How do you grip a surface that is both greasy and charged? This site, on a phage protein, is mostly helical and mixes aromatic rings and methionines with lysines and arginines. A binder has to cover the nonpolar parts while leaving the charged tips in water or offering them a partner.

Our binder is a 125-residue nanobody, and a script picks its mutations. Every structure here, and every gain, loss or tie, is a computational estimate rather than a measurement.

Target: MHQINMPMPDHYFPDDAKWIQEQLTKLSPSMRQKALVKYSEVYQTEWEREQVPYRKDNKARHEANVRLREFIKRYQRAMQGYTAKPLSI

Starting nanobody: QVQLVESGGGSVQAGGSLRLSCAASGRTSRIDLMAWFRQAPGKERENVAVILTDDGSTYYAESVKGRFTISRDNAKNTVYLQMNSLKPEDTAVYYCAAWVLGLAFLPHPEEDQYWGQGTQVTVSS

Numbering runs sequentially along each chain, not by an antibody scheme. Each design is built from, and compared with, the best so far: the current lead.

## Design 1: L101V

Problem: What does L101V, a shorter branched side chain in the CDR3 loop, do?

Solution: Computed binding goes down. Leu101 lies against the target's Phe71, Arg74 and Tyr75. Valine keeps both rings and picks up target Met31 but loses Arg74, suggesting a poorer fit. The starting nanobody stays the lead.

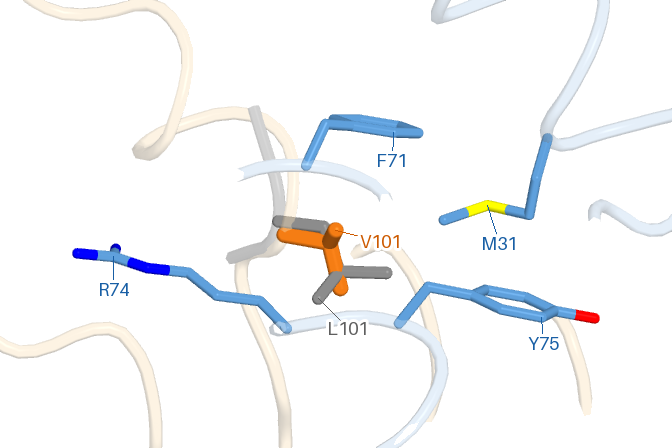
L101V, old side chain in gray and new in orange, with target Met31, Phe71, Arg74 and Tyr75 in blue. Throughout, dashed lines are the polar contacts of just the one model drawn; the text follows the consensus of the predictions, so the two can differ.

## Design 2: G102L

Problem: What happens when G102L adds a side chain next door?

Solution: Computed binding goes up sharply. Glycine only grazes target Phe71, whereas leucine settles against that ring, Lys34 and Lys38. Lysine stems are hydrocarbon, so leucine probably covers nonpolar surface that glycine left bare. Framework Asn47 also gains a hydrogen bond to the backbone of target Ala78. This becomes the current lead.

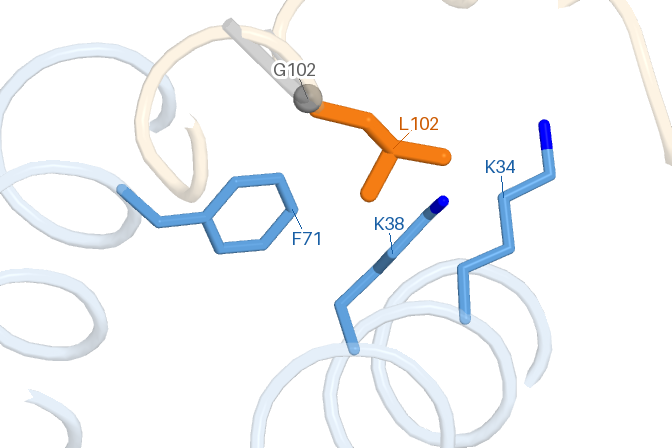
G102L with target Lys34, Lys38 and Phe71.

## Design 3: F105Y and D112Y

Problem: How do two CDR3 tyrosines, F105Y and D112Y, fare?

Solution: The calculation strongly disfavors them. Phe105 nestles among the target's Ala35, Lys38, Tyr39, Val42, Arg67, Leu68 and Phe71. Tyrosine keeps the backbone hydrogen bond to Arg67 but loses Ala35, Tyr39 and Leu68. Meanwhile, Tyr112 still touches target Arg74 but cannot form aspartate's salt bridge. Either mutation could be responsible.

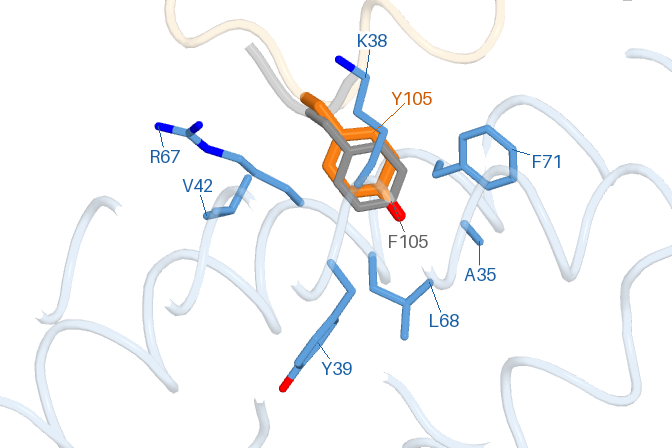
F105Y with target Ala35, Lys38, Tyr39, Val42, Arg67, Leu68 and Phe71.

## Design 4: F105H

Problem: Can a smaller, more polar ring serve here, as in F105H?

Solution: Computed binding goes down steeply. His105 makes no lasting contact and the nanobody shifts. Its Leu103 moves against target Lys38, Arg67 and Leu68, while its Ala104 loses Glu70, Phe71 and Arg74. The pocket seems to need a large, hydrophobic ring to anchor the loop.

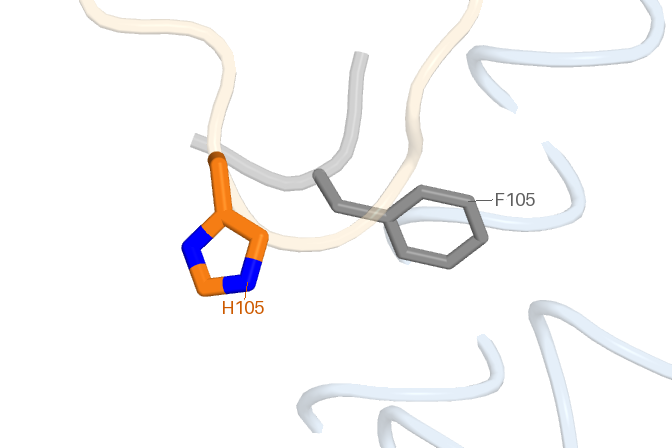
F105H, with the old binder laid onto the new pose and no target residue close enough to draw.

## Design 5: L106F and D112Y

Problem: What comes of pairing L106F with D112Y in CDR3?

Solution: The pair is heavily disfavored by the calculation. In the lead, Leu106 brushes target Arg67 and Asp112 pairs with Arg74. The variant cannot be placed reliably, so its contacts are unknown. Both designs containing D112Y suffer, which casts suspicion on losing the salt bridge, but neither isolates it.

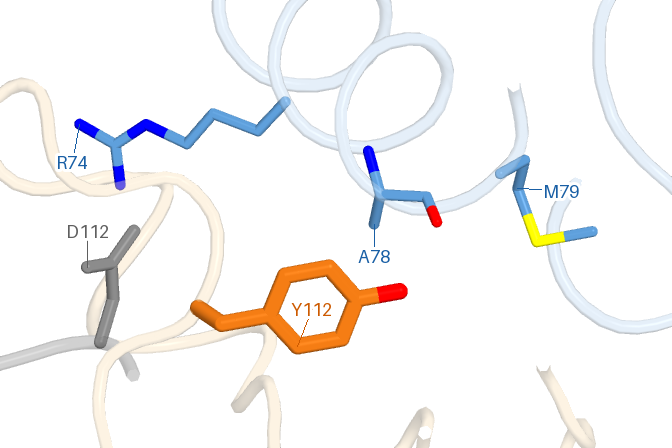
D112Y, with the variant laid onto the earlier pose, near target Arg74, Ala78 and Met79.

## Design 6: L103S

Problem: What if L103S makes a CDR3 residue small and polar?

Solution: Computed binding goes up. Leucine hardly meets target Arg74, while serine forms a hydrogen bond with it. That bond may help, as may shedding an underused bulky side chain. The gain comes even though Leu102 loses target Lys38 and Asp112 now sits near the like-charged target Glu70. L103S joins G102L in the current lead.

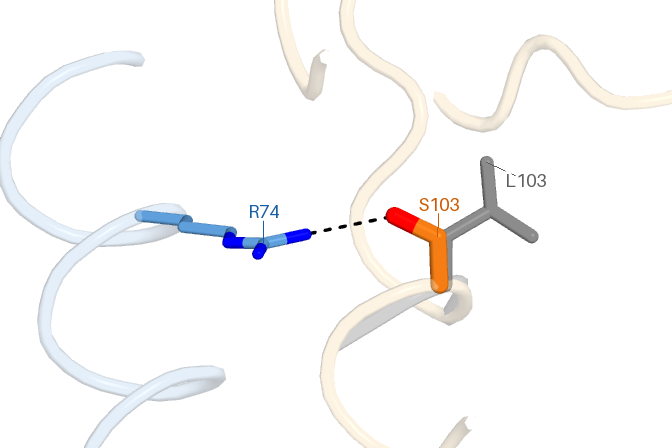
L103S with target Arg74.

## Design 7: L101M

Problem: Does the flexible, unbranched side chain of L101M suit CDR3?

Solution: The calculation disfavors it by a wide margin. Methionine meets the same target residues as leucine, Phe71, Arg74 and Tyr75, so the contacts do not explain the drop. Exact shape may matter.

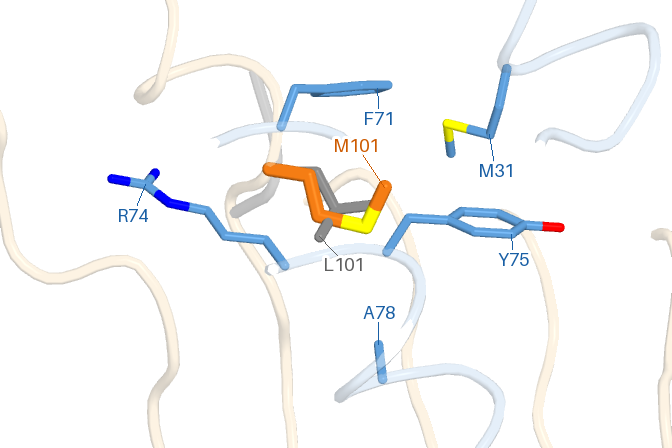
L101M with target Met31, Phe71, Arg74, Tyr75 and Ala78.

## Design 8: D32I

Problem: How does D32I, trading charge for grease in CDR1, turn out?

Solution: Computed binding goes down a long way, and no dependable model of the complex emerges. Asp32 forms a salt bridge with target Lys34. Isoleucine cannot, which is a plausible cause.

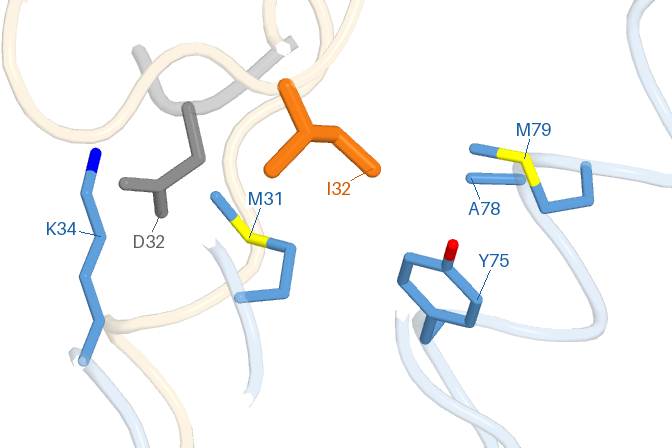
D32I with target Met31, Lys34, Tyr75, Ala78 and Met79.

## Design 9: L101P

Problem: What is the effect of stiffening CDR3 with L101P?

Solution: It is strongly disfavored by the calculation. Proline retains target Phe71, Arg74 and Tyr75, but contacts rearrange elsewhere: in CDR2, Val50 loses target Met79 and Asp54 loses Lys34. The constrained backbone may change how the nanobody sits.

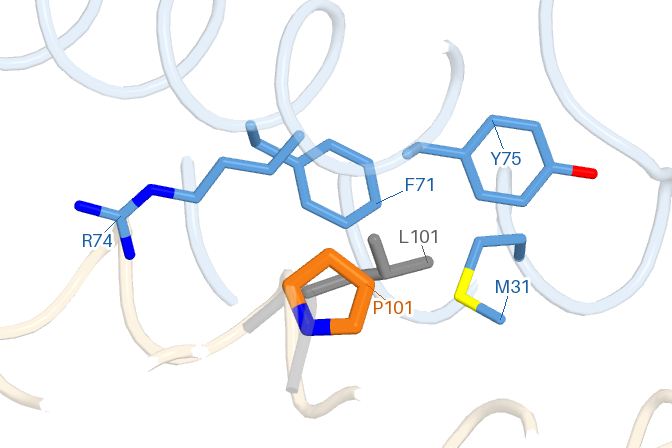
L101P with target Met31, Phe71, Arg74 and Tyr75.

## Design 10: L106Q

Problem: What does a polar amide, L106Q, bring to CDR3?

Solution: Computed binding holds about level. Glutamine, like leucine, only skims target Arg67, so this position probably contributes little directly. The lead keeps Leu106.

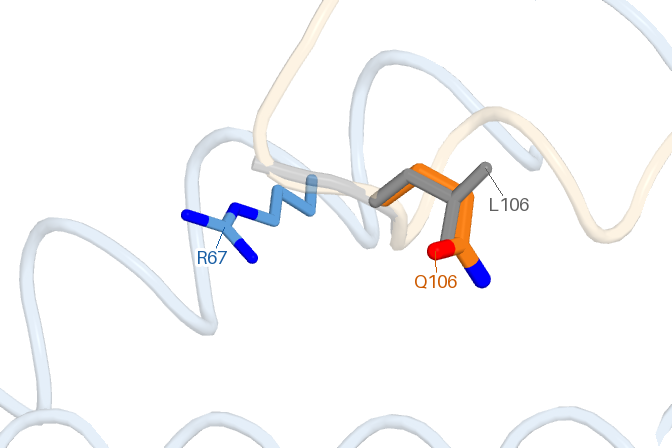
L106Q with target Arg67.

## Design 11: A104T

Problem: How does the branched side chain of A104T sit in CDR3?

Solution: Computed binding goes down markedly. Ala104 rests against target Glu70, Phe71 and Arg74. Threonine loses Arg74, and neighboring Ser103 loses its hydrogen bond to that residue. The space looks too tight for the extra bulk.

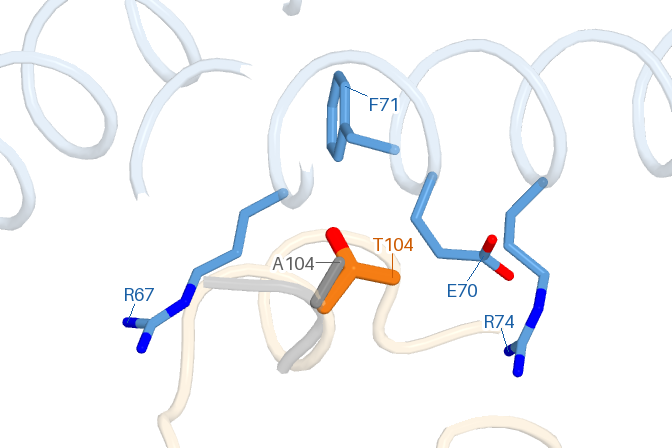
A104T with target Arg67, Glu70, Phe71 and Arg74.

## Design 12: L102M

Problem: What changes when L102M swaps one CDR3 hydrophobe for another?

Solution: The calculation is essentially indifferent. Both side chains lie against target Lys34 and Phe71, suggesting that nonpolar coverage matters more here than precise shape. Leu102 stays.

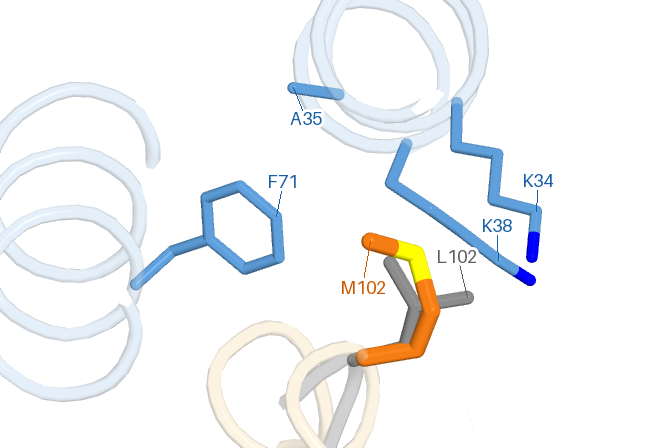
L102M with target Lys34, Ala35, Lys38 and Phe71.

## Design 13: L52E and W99F

Problem: How do L52E in CDR2 and W99F in CDR3 perform together?

Solution: The pair is favored by the calculation. Glu52 keeps leucine's contact with target Met31 and adds hydrogen bonds to Ser28 and Ser30, natural partners for a carboxylate. Phe99 holds target Ala78 but gives up tryptophan's contacts with Arg74 and Arg77. Leu102 also regains target Lys38, and Asp112 is no longer close to Glu70. Credit cannot be divided, and both mutations enter the current lead.

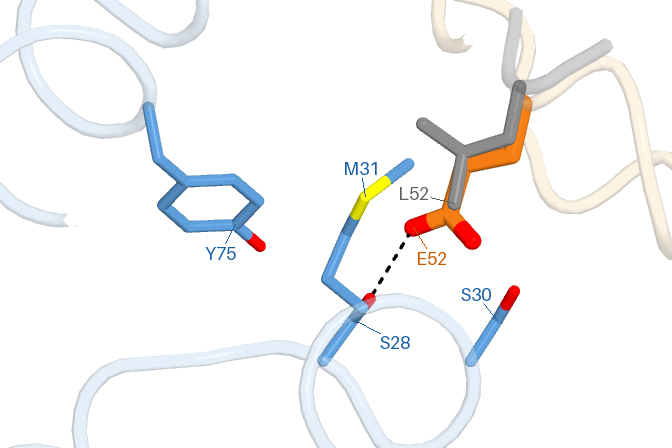
L52E with target Ser28, Ser30, Met31 and Tyr75.

## Design 14: F105W

Problem: What does the larger ring of F105W do in CDR3?

Solution: Computed binding is roughly unchanged. Tryptophan keeps phenylalanine's partners except target Val42, and preserves the backbone hydrogen bond to Arg67. The pocket apparently accepts either large, mostly nonpolar ring. Phe105 remains.

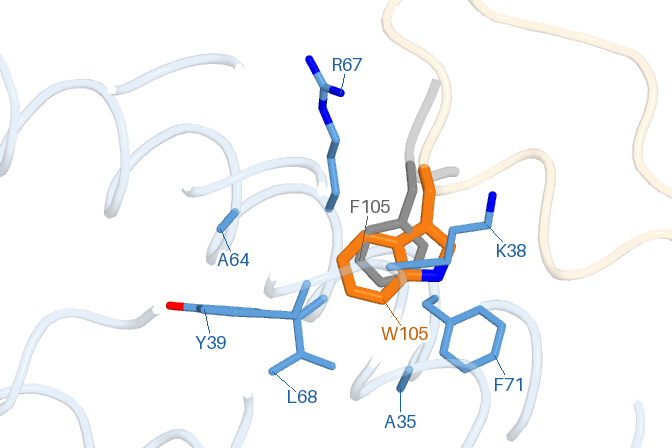
F105W with target Ala35, Lys38, Tyr39, Ala64, Arg67, Leu68 and Phe71.

## Design 15: L101D and L106E

Problem: How does CDR3 respond to two acids, L101D and L106E?

Solution: Computed binding goes down substantially. Asp101 trades leucine's packing against target Phe71, Arg74 and Tyr75 for a backbone hydrogen bond to Arg74, and Glu106 loses touch with Arg67. Leu102 leaves both target lysines, and Ser103 loses its hydrogen bond. Placing charge beside the aromatic rings is a likely cost, though the mutations are not separated.

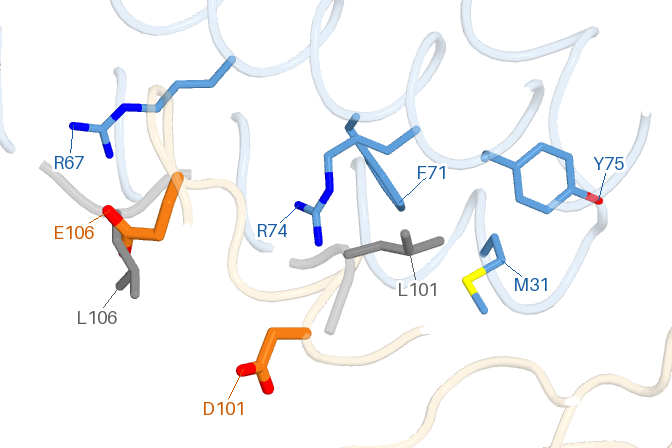
L101D and L106E with target Met31, Arg67, Phe71, Arg74 and Tyr75.

## Design 16: E52L and S103V

Problem: What follows from restoring a CDR2 leucine, E52L, alongside S103V in CDR3?

Solution: The calculation finds little difference, and the lead stands. Hydrogen bonds to target Ser28, Ser30 and Arg74 give way to glancing contacts. New packing, of Leu33 against target Ala78 and Leu101 against Met31, may compensate. Those hydrogen bonds therefore look dispensable and may not explain the earlier gains.

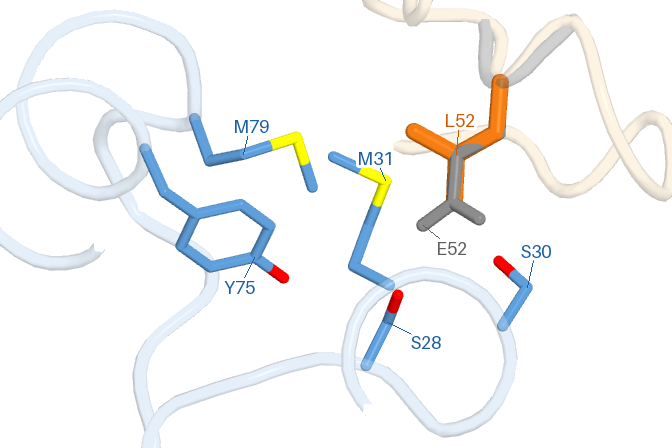
E52L with target Ser28, Ser30, Met31, Tyr75 and Met79.

## Design 17: S29G

Problem: What happens when S29G removes a CDR1 side chain?

Solution: Computed binding stays about the same. Neither residue has a persistent contact with the target, so there is probably little to gain or lose. Ser29 is retained.

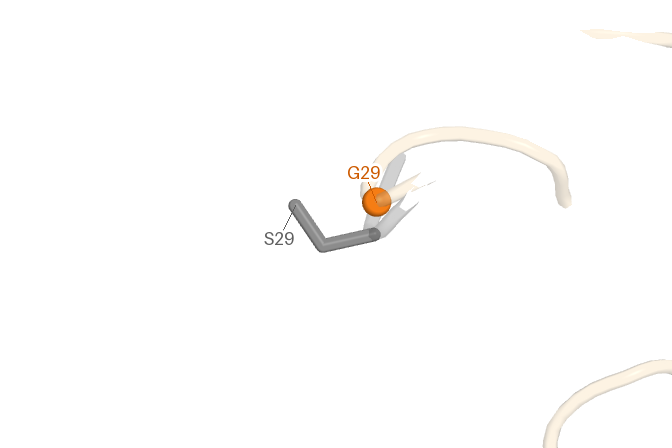
S29G, with no target residue close enough to draw.

## Design 18: L101S

Problem: How does a small hydroxyl side chain, L101S, fare in CDR3?

Solution: The calculation disfavors it. Serine keeps target Phe71 but loses Arg74 and Tyr75, and Asp32's salt bridge to target Lys34 disappears. Leucine seems to fill this spot best, though the contacts do not explain why serine costs less than methionine or proline.

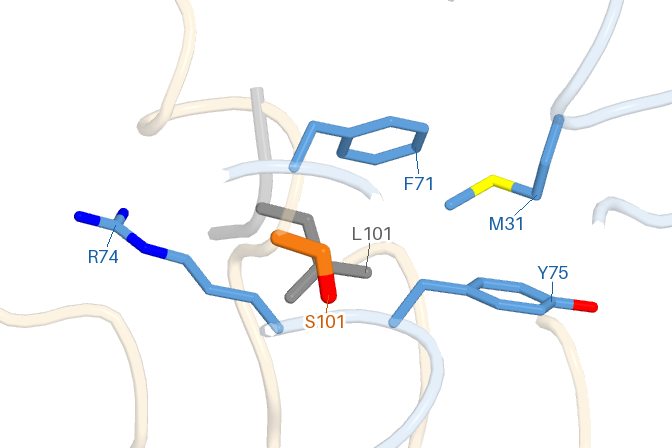
L101S with target Met31, Phe71, Arg74 and Tyr75.

## The resulting nanobody

Design 13 is the best overall, carrying L52E, W99F, G102L and L103S. Its computed binding is far above the starting nanobody's, and its interface is predicted with confidence.

Final nanobody: QVQLVESGGGSVQAGGSLRLSCAASGRTSRIDLMAWFRQAPGKERENVAVIETDDGSTYYAESVKGRFTISRDNAKNTVYLQMNSLKPEDTAVYYCAAFVLLSAFLPHPEEDQYWGQGTQVTVSS

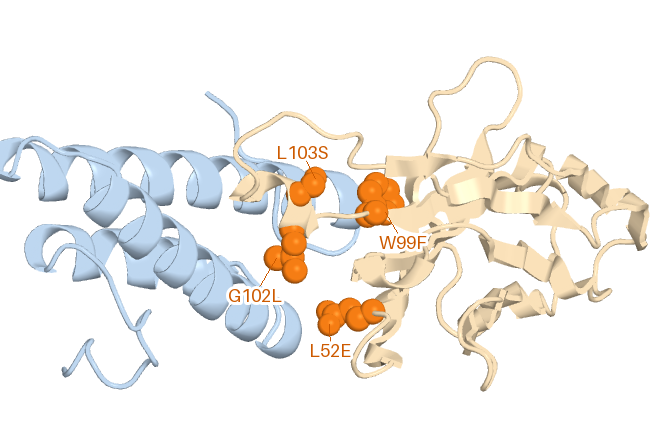
The whole final complex, with the target in pale blue, the binder in pale orange and the mutated side chains as orange spheres.

## What this target wants

The predictions favor a hydrophobic CDR3 fitted around target Phe71. That means leucine at nanobody position 101, leucine or methionine at 102, a small alanine at 104, and phenylalanine or tryptophan in the pocket at 105.

Around that core, they favor keeping Asp32 opposite target Lys34 and, less certainly, Asp112 opposite target Arg74. Serine beats leucine at 103, while Glu52 and Phe99 are favored as a pair. Positions 29 and 106 tolerate glycine and glutamine, respectively. In the final model, nanobody Asn47, Ala49, Val50 and Tyr59 also engage the target's Ala78, Met79 and Tyr82, though no mutation tests them.

The calculations argue against replacing Leu101, adding bulk at 104, putting a small polar ring at 105, or swapping the salt-bridging aspartates for uncharged bulk.